# Editing an antibody Fv against ribonuclease VapC

The target is ribonuclease VapC from Actinomycetes, possibly a single domain of it. The site is a largely helical surface with adjoining loops and a little strand, and it mixes charged, polar and hydrophobic side chains.

Target sequence: MIYLDTAALVKLIRHEAESAALVDWLDERQGTVLVTSTLAEVEVSRALLRSDPGLLTDVPAVMARVAKYEIDDVVRRTAAAYPSPDLRSLDAIHLATAHAVFGRQLTSFVTYDKRLLAVAEALGLPTDSPGAAGPATP

Starting Fv: VH: QVQLVQSGAEVKKPGASVKVSCKASGYTFTSHYMHWVRQAPGQGLEWMGYIQPKDDFTKYNEKFKGKATMTSDTSASTAYMELSSLRSDDTAVYYCARYGDDTGFAWAYWGQGTTVTVSS VL: DIVMTQSPSTLSASVGDRVTITCKASQSTNGPVAWYQQKPGKAPKLLISDASKLQSGVPSRFSGSGSGTEFTLTISSLQPDDFATYFCQQNGWSTFTFGQGTKLEIK

Predicted starting complex, target first:
């Protein structure tokens, strides 16, 4: 399974710098089930309403291709228990959904947030950020 | 109603170029990708690529890179597809198409097609 | 890229027949599959999206099914208006592939 967080899902609707690489990366993996949290159904629409409200008509088509998991008791408890103080609540829900629910079945946790990537890697999750530039040099 | 109206048929000589237009109405032009499809006489459908009119981002089927150039004019709600260095095997009907709402990106809206004939 | 292979290439049938057209993907796909009808000189018409979702205005005698690598379009009782060419399409995220088509002819 490939977990897509909200930023990854938005890149499938709104063209961003990483979008071309992300869609090509997913096209190489078309046999793999795509998953996310039900939180993303709210977050994707909220993000597009703020930036590109005309793209809201594309949200259902993209979300239909991705299986969504409820924020159940296991997810809430796991998200609450992460020790990193820099991990925001919404990111913790994505991470807990990927880690606690799908864990062993996950072939990649896809996010573009560097802090979330670091926590996911520390938990031993496979991660990808297709099209992301390497660390910026000053 | 969403409508896609294409430019008229073209007859060209080998080596020339042609620019097909697709005028969109009934929706916000920048809200959807515009796809282009080729159908050679008596043949099936081939996806050529798409343009995102918001920022002119394009993706081409590898077969058509260097042959086709897709552009758009947001002020005219019109997508364009130009074919360069025409050969006799570029003779085909060319369609523009847009995906439908909640159709999994299946194409609910098609232009009427533009016949391009390349002959000596 | 995923290759979509339709069978049969040509199908002869009579009004009232039940017909089935098959489309096979070269590898398992979680991308949506669509079916189109095309009559001579006309643009394709979308019949089915998401393997089984009937489009508005399409007669209920059309149905679609399938998942993974095999997809079918069924016409339960063929009508004169149904003689046409049918295409399946698989949608990737940035690539889109048609089957080669099935011509449905009067027997």
């Amino acid at each position: 399974m490939i977990y897509l967080d909200t930023a990854a899902l938005v890149k499938l609707i709104r063209h961003e710098a990483e979008s071309a690489a992300l869609v090509d990366w997913l096209d190489e993996r078309q046999g793999t089930v795509l998953v996310t949290s039900t939180l993303a159904e709210v977050e994707v629409s909220r993000a597009l309403l703020r930036s590109d409200p005309g793209l809201l008509t594309d949200v259902p088509a993209v979300m239909a291709r991705v299986a969504k998991y409820e924020i159940d008791d296991v997810v809430r408890r796991t998200a609450a228990a992460y020790p990193s103080p820099d991990l925001r609540s919404l990111d913790a829900i994505h991470l807990a959904t990927a880690h606690a629910v799908f864990g062993r079945q996950l072939t990649s946790f896809v996010t573009y947030d560097k802090r979330l990537l670091a926590v996911a890697e520390a938990l031993g999750l496979p991660t990808d950020s297709p099209g992301a530039a390497g660390p910026a040099t000053p | 109603q969403v409508q896609l109206v294409q430019s008229g048929a073209e007859v060209k000589k080998p080596g020339a170029s042609v620019k097909v237009s697709c005028k969109a109405s009934g929706y916000t032009f920048t809200s959807h990708y515009m796809h282009w499809v080729r159908q050679a006489p008596g043949q099936g459908l081939e996806w050529m690529g798409y343009i995102q009119p918001k920022d002119d981002f394009t993706k081409y089927n590898e077969k058509f890179k260097g042959k086709a150039t897709m552009t758009s004019d947001t002020s005219a709600s019109t997508a364009y597809m130009e074919l360069s260095s025409l050969r006799s095997d570029d003779t085909a009907v060319y369609y523009c198409a847009r995906y439908g709402d909640d159709t999994g990106f299946a194409w609910a809206y098609w232009g009427q097609g533009t016949t391009v004939t390349v002959s000596s | 890229d995923i290759v979509m292979t339709q069978s049969p290439s040509t199908l002869s049938a009579s009004v009232g027949d039940r017909v089935t057209i098959t489309c096979k993907a070269s590898q398992s796909t979680n991308g949506p599959v669509a079916w189109y009808q095309q009559k001579p000189g006309k643009a394709p018409k979308l019949l089915i999206s998401d393997a089984s979702k009937l489009q508005s205005g399409v007669p209920s005698r059309f149905s679609g099914s399938g998942s993974g690598t095999e997809f079918t379009l069924t016409i339960s009782s063929l009508q004169p208006d149904d003689f046409a060419t049918y295409f399946c399409q698989q949608n990737g995220w940035s690539t889109f592939t048609f089957g080669q088509g099935t011509k449905l002819e009067i027997k």

All effects on binding are estimated from computed structures, and neither the structures nor the outcomes have been tested experimentally.

Binder residues are marked VH or VL and are numbered sequentially along each chain, not by an antibody scheme. Each design is made from the best one so far, called the reference, and compared with it.

## 1. VL T29I and VL P32N

Q: Is the variant with VL T29I and VL P32N predicted to bind the target more strongly?

A: Yes, it is predicted to bind more strongly, and it becomes the reference. Both edits lie in CDR-L1. VL Thr29 hydrogen-bonds to target Gln30, whereas isoleucine rests against it. VL Asn32 keeps proline's contact with target Arg65, and its amide supplies a new hydrogen bond to target Gln30.

Nearby, VL Ser28 gains a backbone-to-backbone bond with target Gly31, while VL Ser94 and VL Thr95 each lose a bond to target Asp27. A closer fit of CDR-L1 may outweigh those losses, but neither edit can be credited alone.

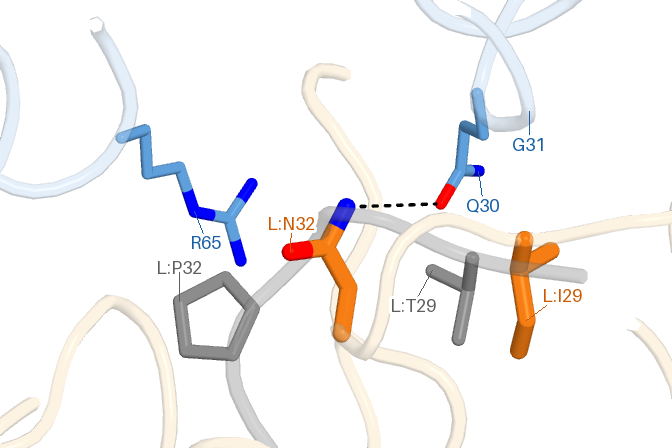
VL T29I and VL P32N beside target Gln30, Gly31 and Arg65, with old side chains gray, new ones orange and target residues blue. These views use one predicted model apiece and draw its polar contacts as dashes; the description keeps to bonds found in a majority of the models.

## 2. VL N32G

Q: Does the VL N32G variant enhance predicted binding to the target?

A: No, it reduces predicted binding, so VL Asn32 stays. Glycine loses the hydrogen bond to target Gln30 and only grazes target Arg65. VL Ser94 and VL Thr95 recover their bonds to target Asp27, but apparently this does not make up for the missing asparagine side chain.

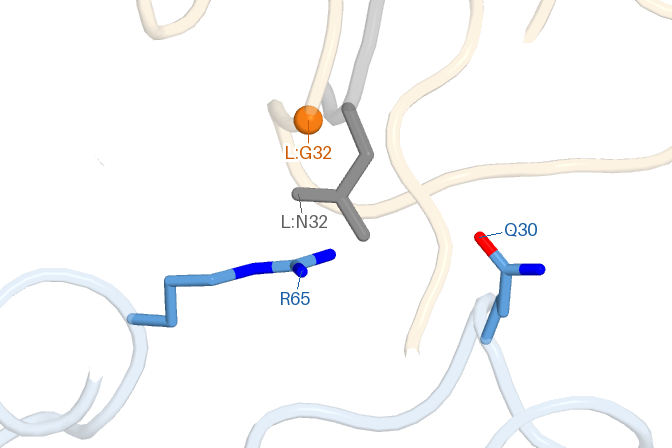
VL N32G with target Gln30 and Arg65.

## 3. VL I29Y

Q: What consequence does VL I29Y have for modeled binding?

A: Modeled binding becomes much weaker, and the reference stands. VL Ile29 lies against target Gln30, but the tyrosine variant cannot be placed reliably on the target, so its contacts are unknown. The ring may be too bulky for this spot.

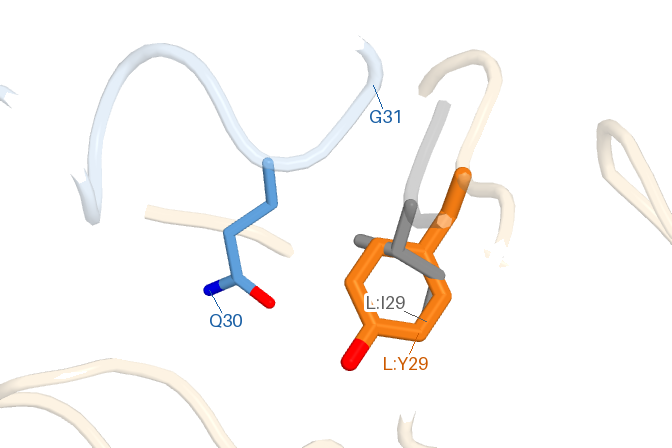
VL I29Y laid onto the reference's pose, near target Gln30 and Gly31.

## 4. VH Y99R

Q: Would the Fv be expected to bind better or worse after VH Y99R?

A: Better, by prediction, and this design is the new reference. In CDR-H3, VH Tyr99 hydrogen-bonds to target Asp58 and touches target Ala61. Arginine instead forms a salt bridge with that aspartate. Pairing opposite charges plausibly explains the gain, although VH Asp55 stops packing against target His15.

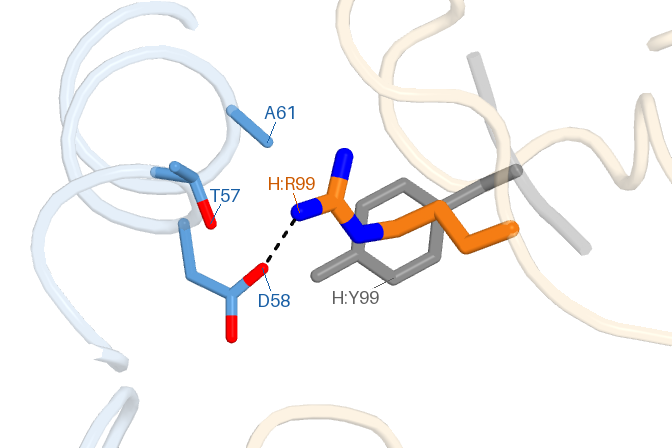
VH Y99R with target Thr57, Asp58 and Ala61.

## 5. VH F105E and VL N32Q

Q: Tighter or looser binding after VH F105E and VL N32Q?

A: Much looser binding is predicted, and neither edit is kept. In the reference, VH Phe105 of CDR-H3 covers target Ala61, Val62 and Arg65, while VL Asn32 hydrogen-bonds to target Gln30 and Arg65. The variant yields no dependable model of the complex. A carboxylate on a largely nonpolar patch is a likely cost, but the longer glutamine could also contribute.

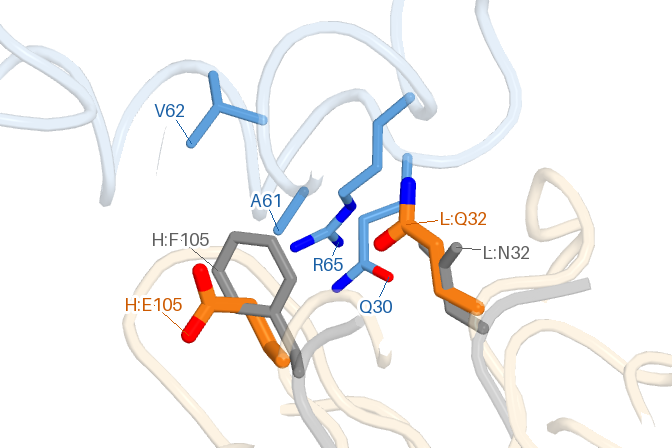
VH F105E and VL N32Q with target Gln30, Ala61, Val62 and Arg65.

## 6. VL G92H

Q: Is the VL G92H variant predicted to bind the target more strongly?

A: No, it is predicted to bind far more weakly, so glycine stays. VL Gly92 in CDR-L3 only brushes target Asp27, Gln30 and Arg65. Histidine presses against target Gln30 and makes a backbone hydrogen bond to target Arg65, and VL Asn91 and VL Ser94 gain bonds too.

CDR-L1, however, loses its grip: VL Ser28 releases target Gly31, and VL Ile29 and VL Asn32 lose their contacts with target Gln30. The added ring probably crowds this neighboring loop.

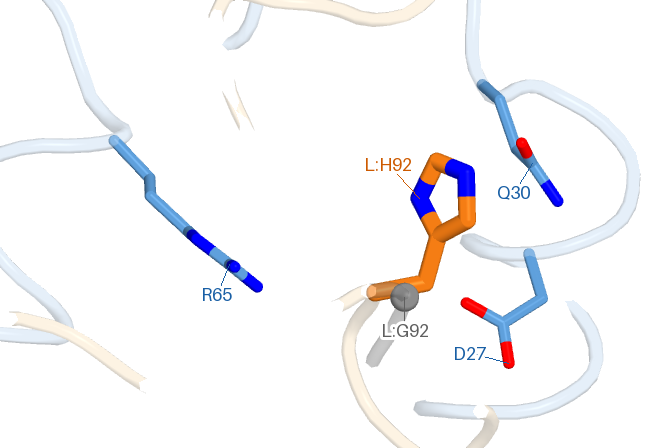
VL G92H with target Asp27, Gln30 and Arg65.

## 7. VH F105D

Q: Does the VH F105D variant enhance computed binding?

A: No, it sharply reduces computed binding and is set aside. The ring that lies on target Ala61, Val62 and Arg65 is gone, and no trustworthy arrangement of the complex emerges. Here an acidic replacement is tested alone. Even with an arginine nearby, a short charged side chain seems a poor substitute for hydrophobic packing.

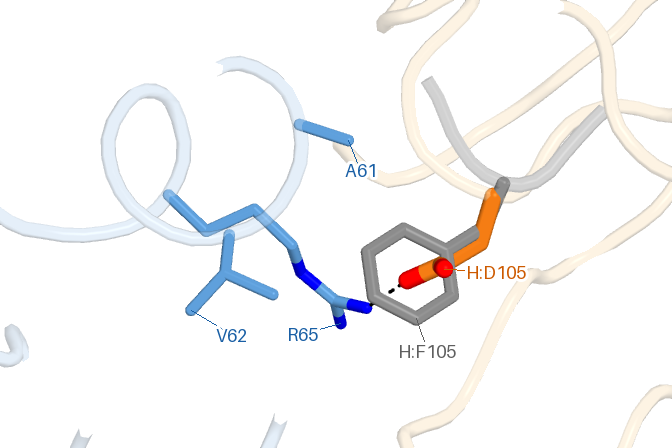
VH F105D with target Ala61, Val62 and Arg65.

## 8. VH Y50I and VL I29H

Q: What consequence do VH Y50I and VL I29H have for binding?

A: Predicted binding becomes weaker, and both edits are dropped. VH position 50, in CDR-H2, makes no consistent target contact with either side chain. VL His29 still touches target Gln30, but VL Asn32 loses its bond to that residue and its packing against target Arg65.

VH Lys59 gains a salt bridge to target Asp27, and VL Ser94 trades a bond to target Asp24 for one to target Asp27. Histidine may unsettle CDR-L1, though an indirect effect of the VH edit is also possible.

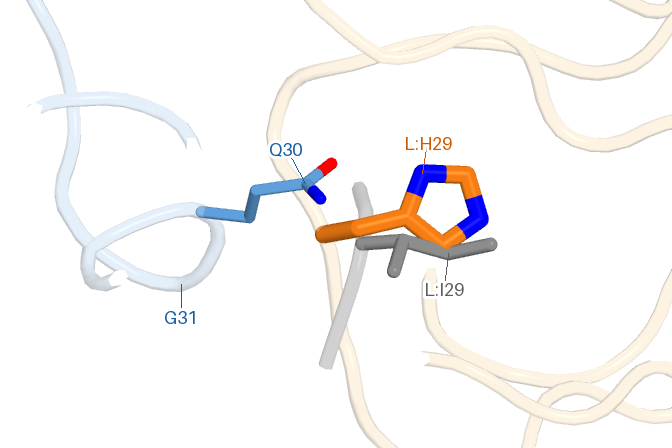
VL I29H with target Gln30 and Gly31.

## 9. VL W93I

Q: Would the Fv bind better or worse after VL W93I?

A: Far worse, according to the prediction, so tryptophan remains. VL Trp93 of CDR-L3 spans a hydrophobic patch formed by target Leu12, Val23, Leu26, Leu34 and Val62, and also touches target Asp27 and Arg65. Isoleucine keeps the backbone bond to target Asp27 but packs only against target Leu12 and Val23. Hydrophobic character alone seems insufficient without the breadth of the indole ring.

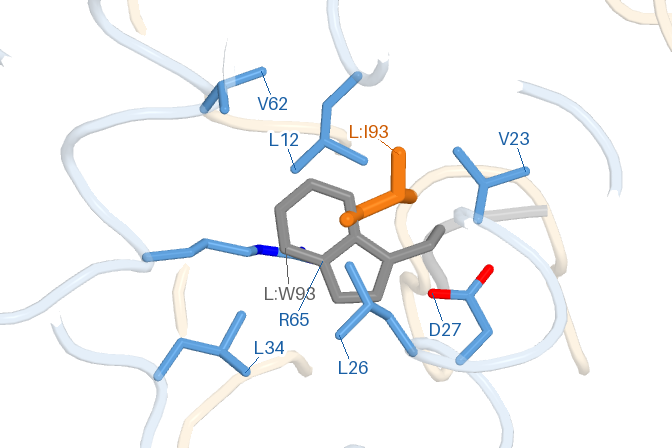
VL W93I with target Leu12, Val23, Leu26, Asp27, Leu34, Val62 and Arg65.

## 10. VL N30H

Q: Tighter or looser binding after VL N30H?

A: Neither, really: predicted binding is about the same, and the reference is retained. In CDR-L1, both side chains hydrogen-bond to the backbone of target Gln30. Histidine adds a bond to the backbone of target Thr32 and shifts its packing from target Gly31 to Val33. Meanwhile, VH Asp55 loses its bond to target His15, and VL Asn32 its bond to target Gln30. The gains and losses may cancel.

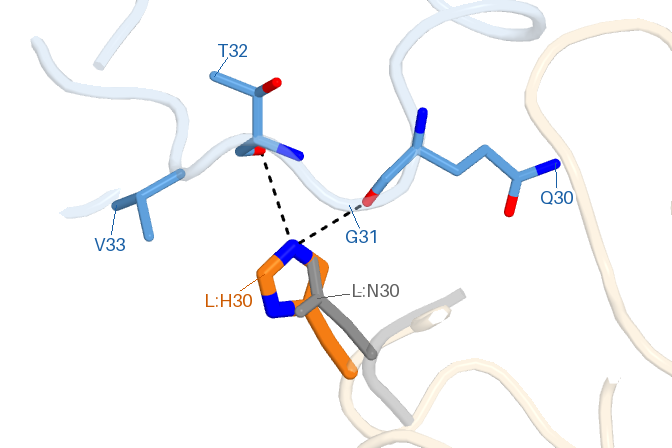
VL N30H with target Gln30, Gly31, Thr32 and Val33.

## 11. VH F105V

Q: Is the VH F105V variant predicted to bind the target more strongly?

A: No, it is expected to bind much more weakly, and phenylalanine stays. Valine still reaches target Arg65 but leaves target Ala61 and Val62. Hydrogen bonds elsewhere rearrange, with gains at target Asp58 and Asp27 and losses at target His15 and Gln30. Since valine is uncharged, the problem it shares with the acidic replacements is probably the loss of a large, flat packing surface.

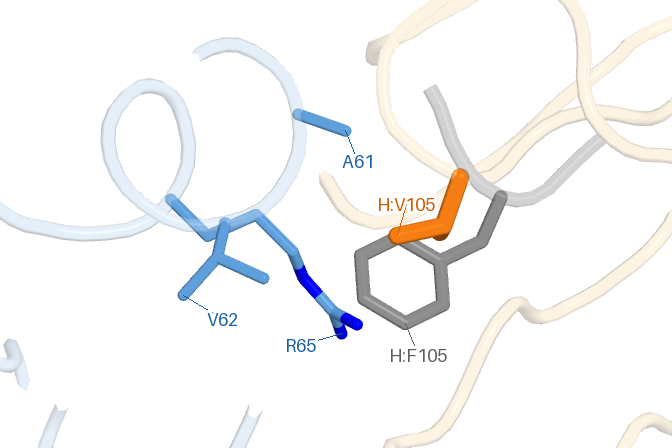
VH F105V with target Ala61, Val62 and Arg65.

## 12. VH G104Y and VL Q90P

Q: Does the variant with VH G104Y and VL Q90P enhance modeled binding?

A: No, it greatly reduces modeled binding, and neither edit carries forward. VH Gly104 in CDR-H3 hardly reaches target Ala61. Tyrosine contacts target Asp58, Ala61 and Val62 and hydrogen-bonds to the backbone of target Leu12. In CDR-L3, proline removes the bond from VL Gln90 to target Gln30, and VL Asn32 loses its bond to the same residue.

The tyrosine's contacts and a few gains elsewhere would not suggest so large a drop. The lost bonds, proline's rigidity or strain from replacing glycine could each be responsible.

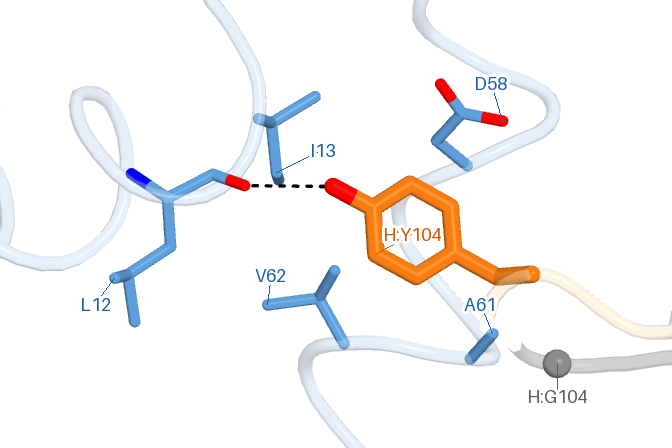
VH G104Y, with the old binder laid onto the new pose, near target Leu12, Ile13, Asp58, Ala61 and Val62.

## 13. VH F57S

Q: What consequence does VH F57S have for binding?

A: Essentially none is predicted, and the reference stays. VH Phe57 in CDR-H2 leans on target His15 and Ala20, whereas serine only skims the histidine. VH Gln52 now packs against target His15, and VL Thr95 against target Asp27. Either these contacts compensate or the ring contributes little.

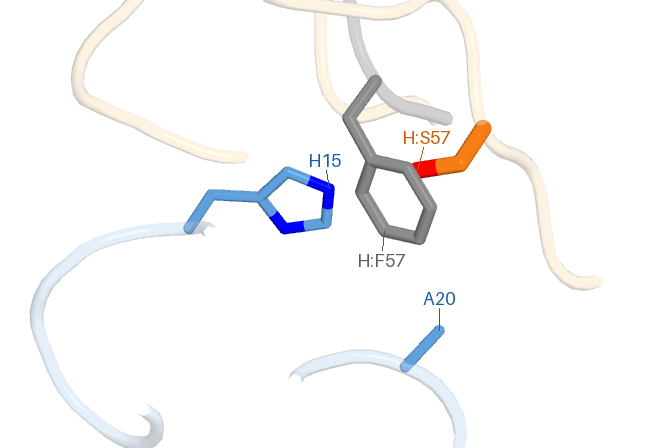
VH F57S with target His15 and Ala20.

## 14. VH Q52I

Q: Would the Fv be expected to bind better or worse after VH Q52I?

A: Better binding is predicted, and this design becomes the reference. VH Gln52, in CDR-H2, has no stable target contact in the preceding reference. Isoleucine settles against target His15, and its branched nonpolar side chain probably offers that ring a steadier surface than a flexible amide does.

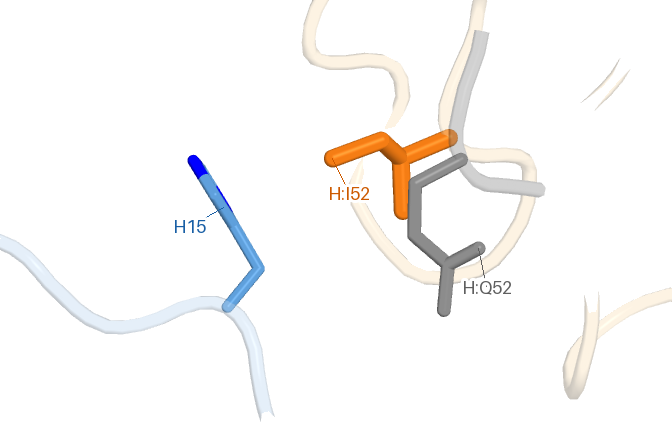
VH Q52I with target His15.

## The best design and what the target wants

Design 14 is the best overall and is predicted to bind far better than the start. It carries VL T29I, VL P32N, VH Y99R and VH Q52I.

Final Fv: VH: QVQLVQSGAEVKKPGASVKVSCKASGYTFTSHYMHWVRQAPGQGLEWMGYIIPKDDFTKYNEKFKGKATMTSDTSASTAYMELSSLRSDDTAVYYCARRGDDTGFAWAYWGQGTTVTVSS VL: DIVMTQSPSTLSASVGDRVTITCKASQSINGNVAWYQQKPGKAPKLLISDASKLQSGVPSRFSGSGSGTEFTLTISSLQPDDFATYFCQQNGWSTFTFGQGTKLEIK

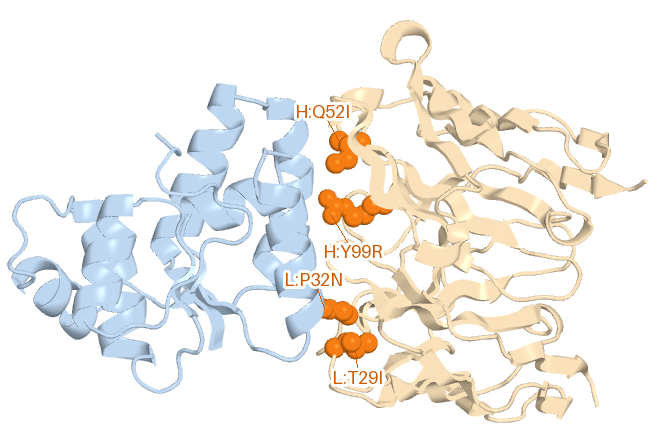
The whole final complex, with the target pale blue, the binder pale orange and side chains that differ from the start as orange spheres.

The predictions favor two broad aromatic anchors: VL Trp93 on the target's hydrophobic patch, and VH Phe105 over target Ala61, Val62 and Arg65. They also favor a positive charge at VH 99 facing target Asp58, and a nonpolar side chain at VH 52 against target His15. Salt bridges from VH Lys54 to target Asp52 and from VH Lys59 to target Asp24 persist, as do bonds from VL Ser94 and VL Thr95 to target Asp27, but no edit tests them directly.

Around target Gln30 and Arg65, the favored combination is VL Ile29, the amides of VL Asn32 and VL Gln90, and a small residue at VL 92. VL 30 tolerates histidine, and VH 57 tolerates serine. The predictions argue against shrinking either anchor, placing an acid at VH 105, removing the side chain at VL 32, putting rings at VL 29 or VL 92, and combining VH G104Y with VL Q90P.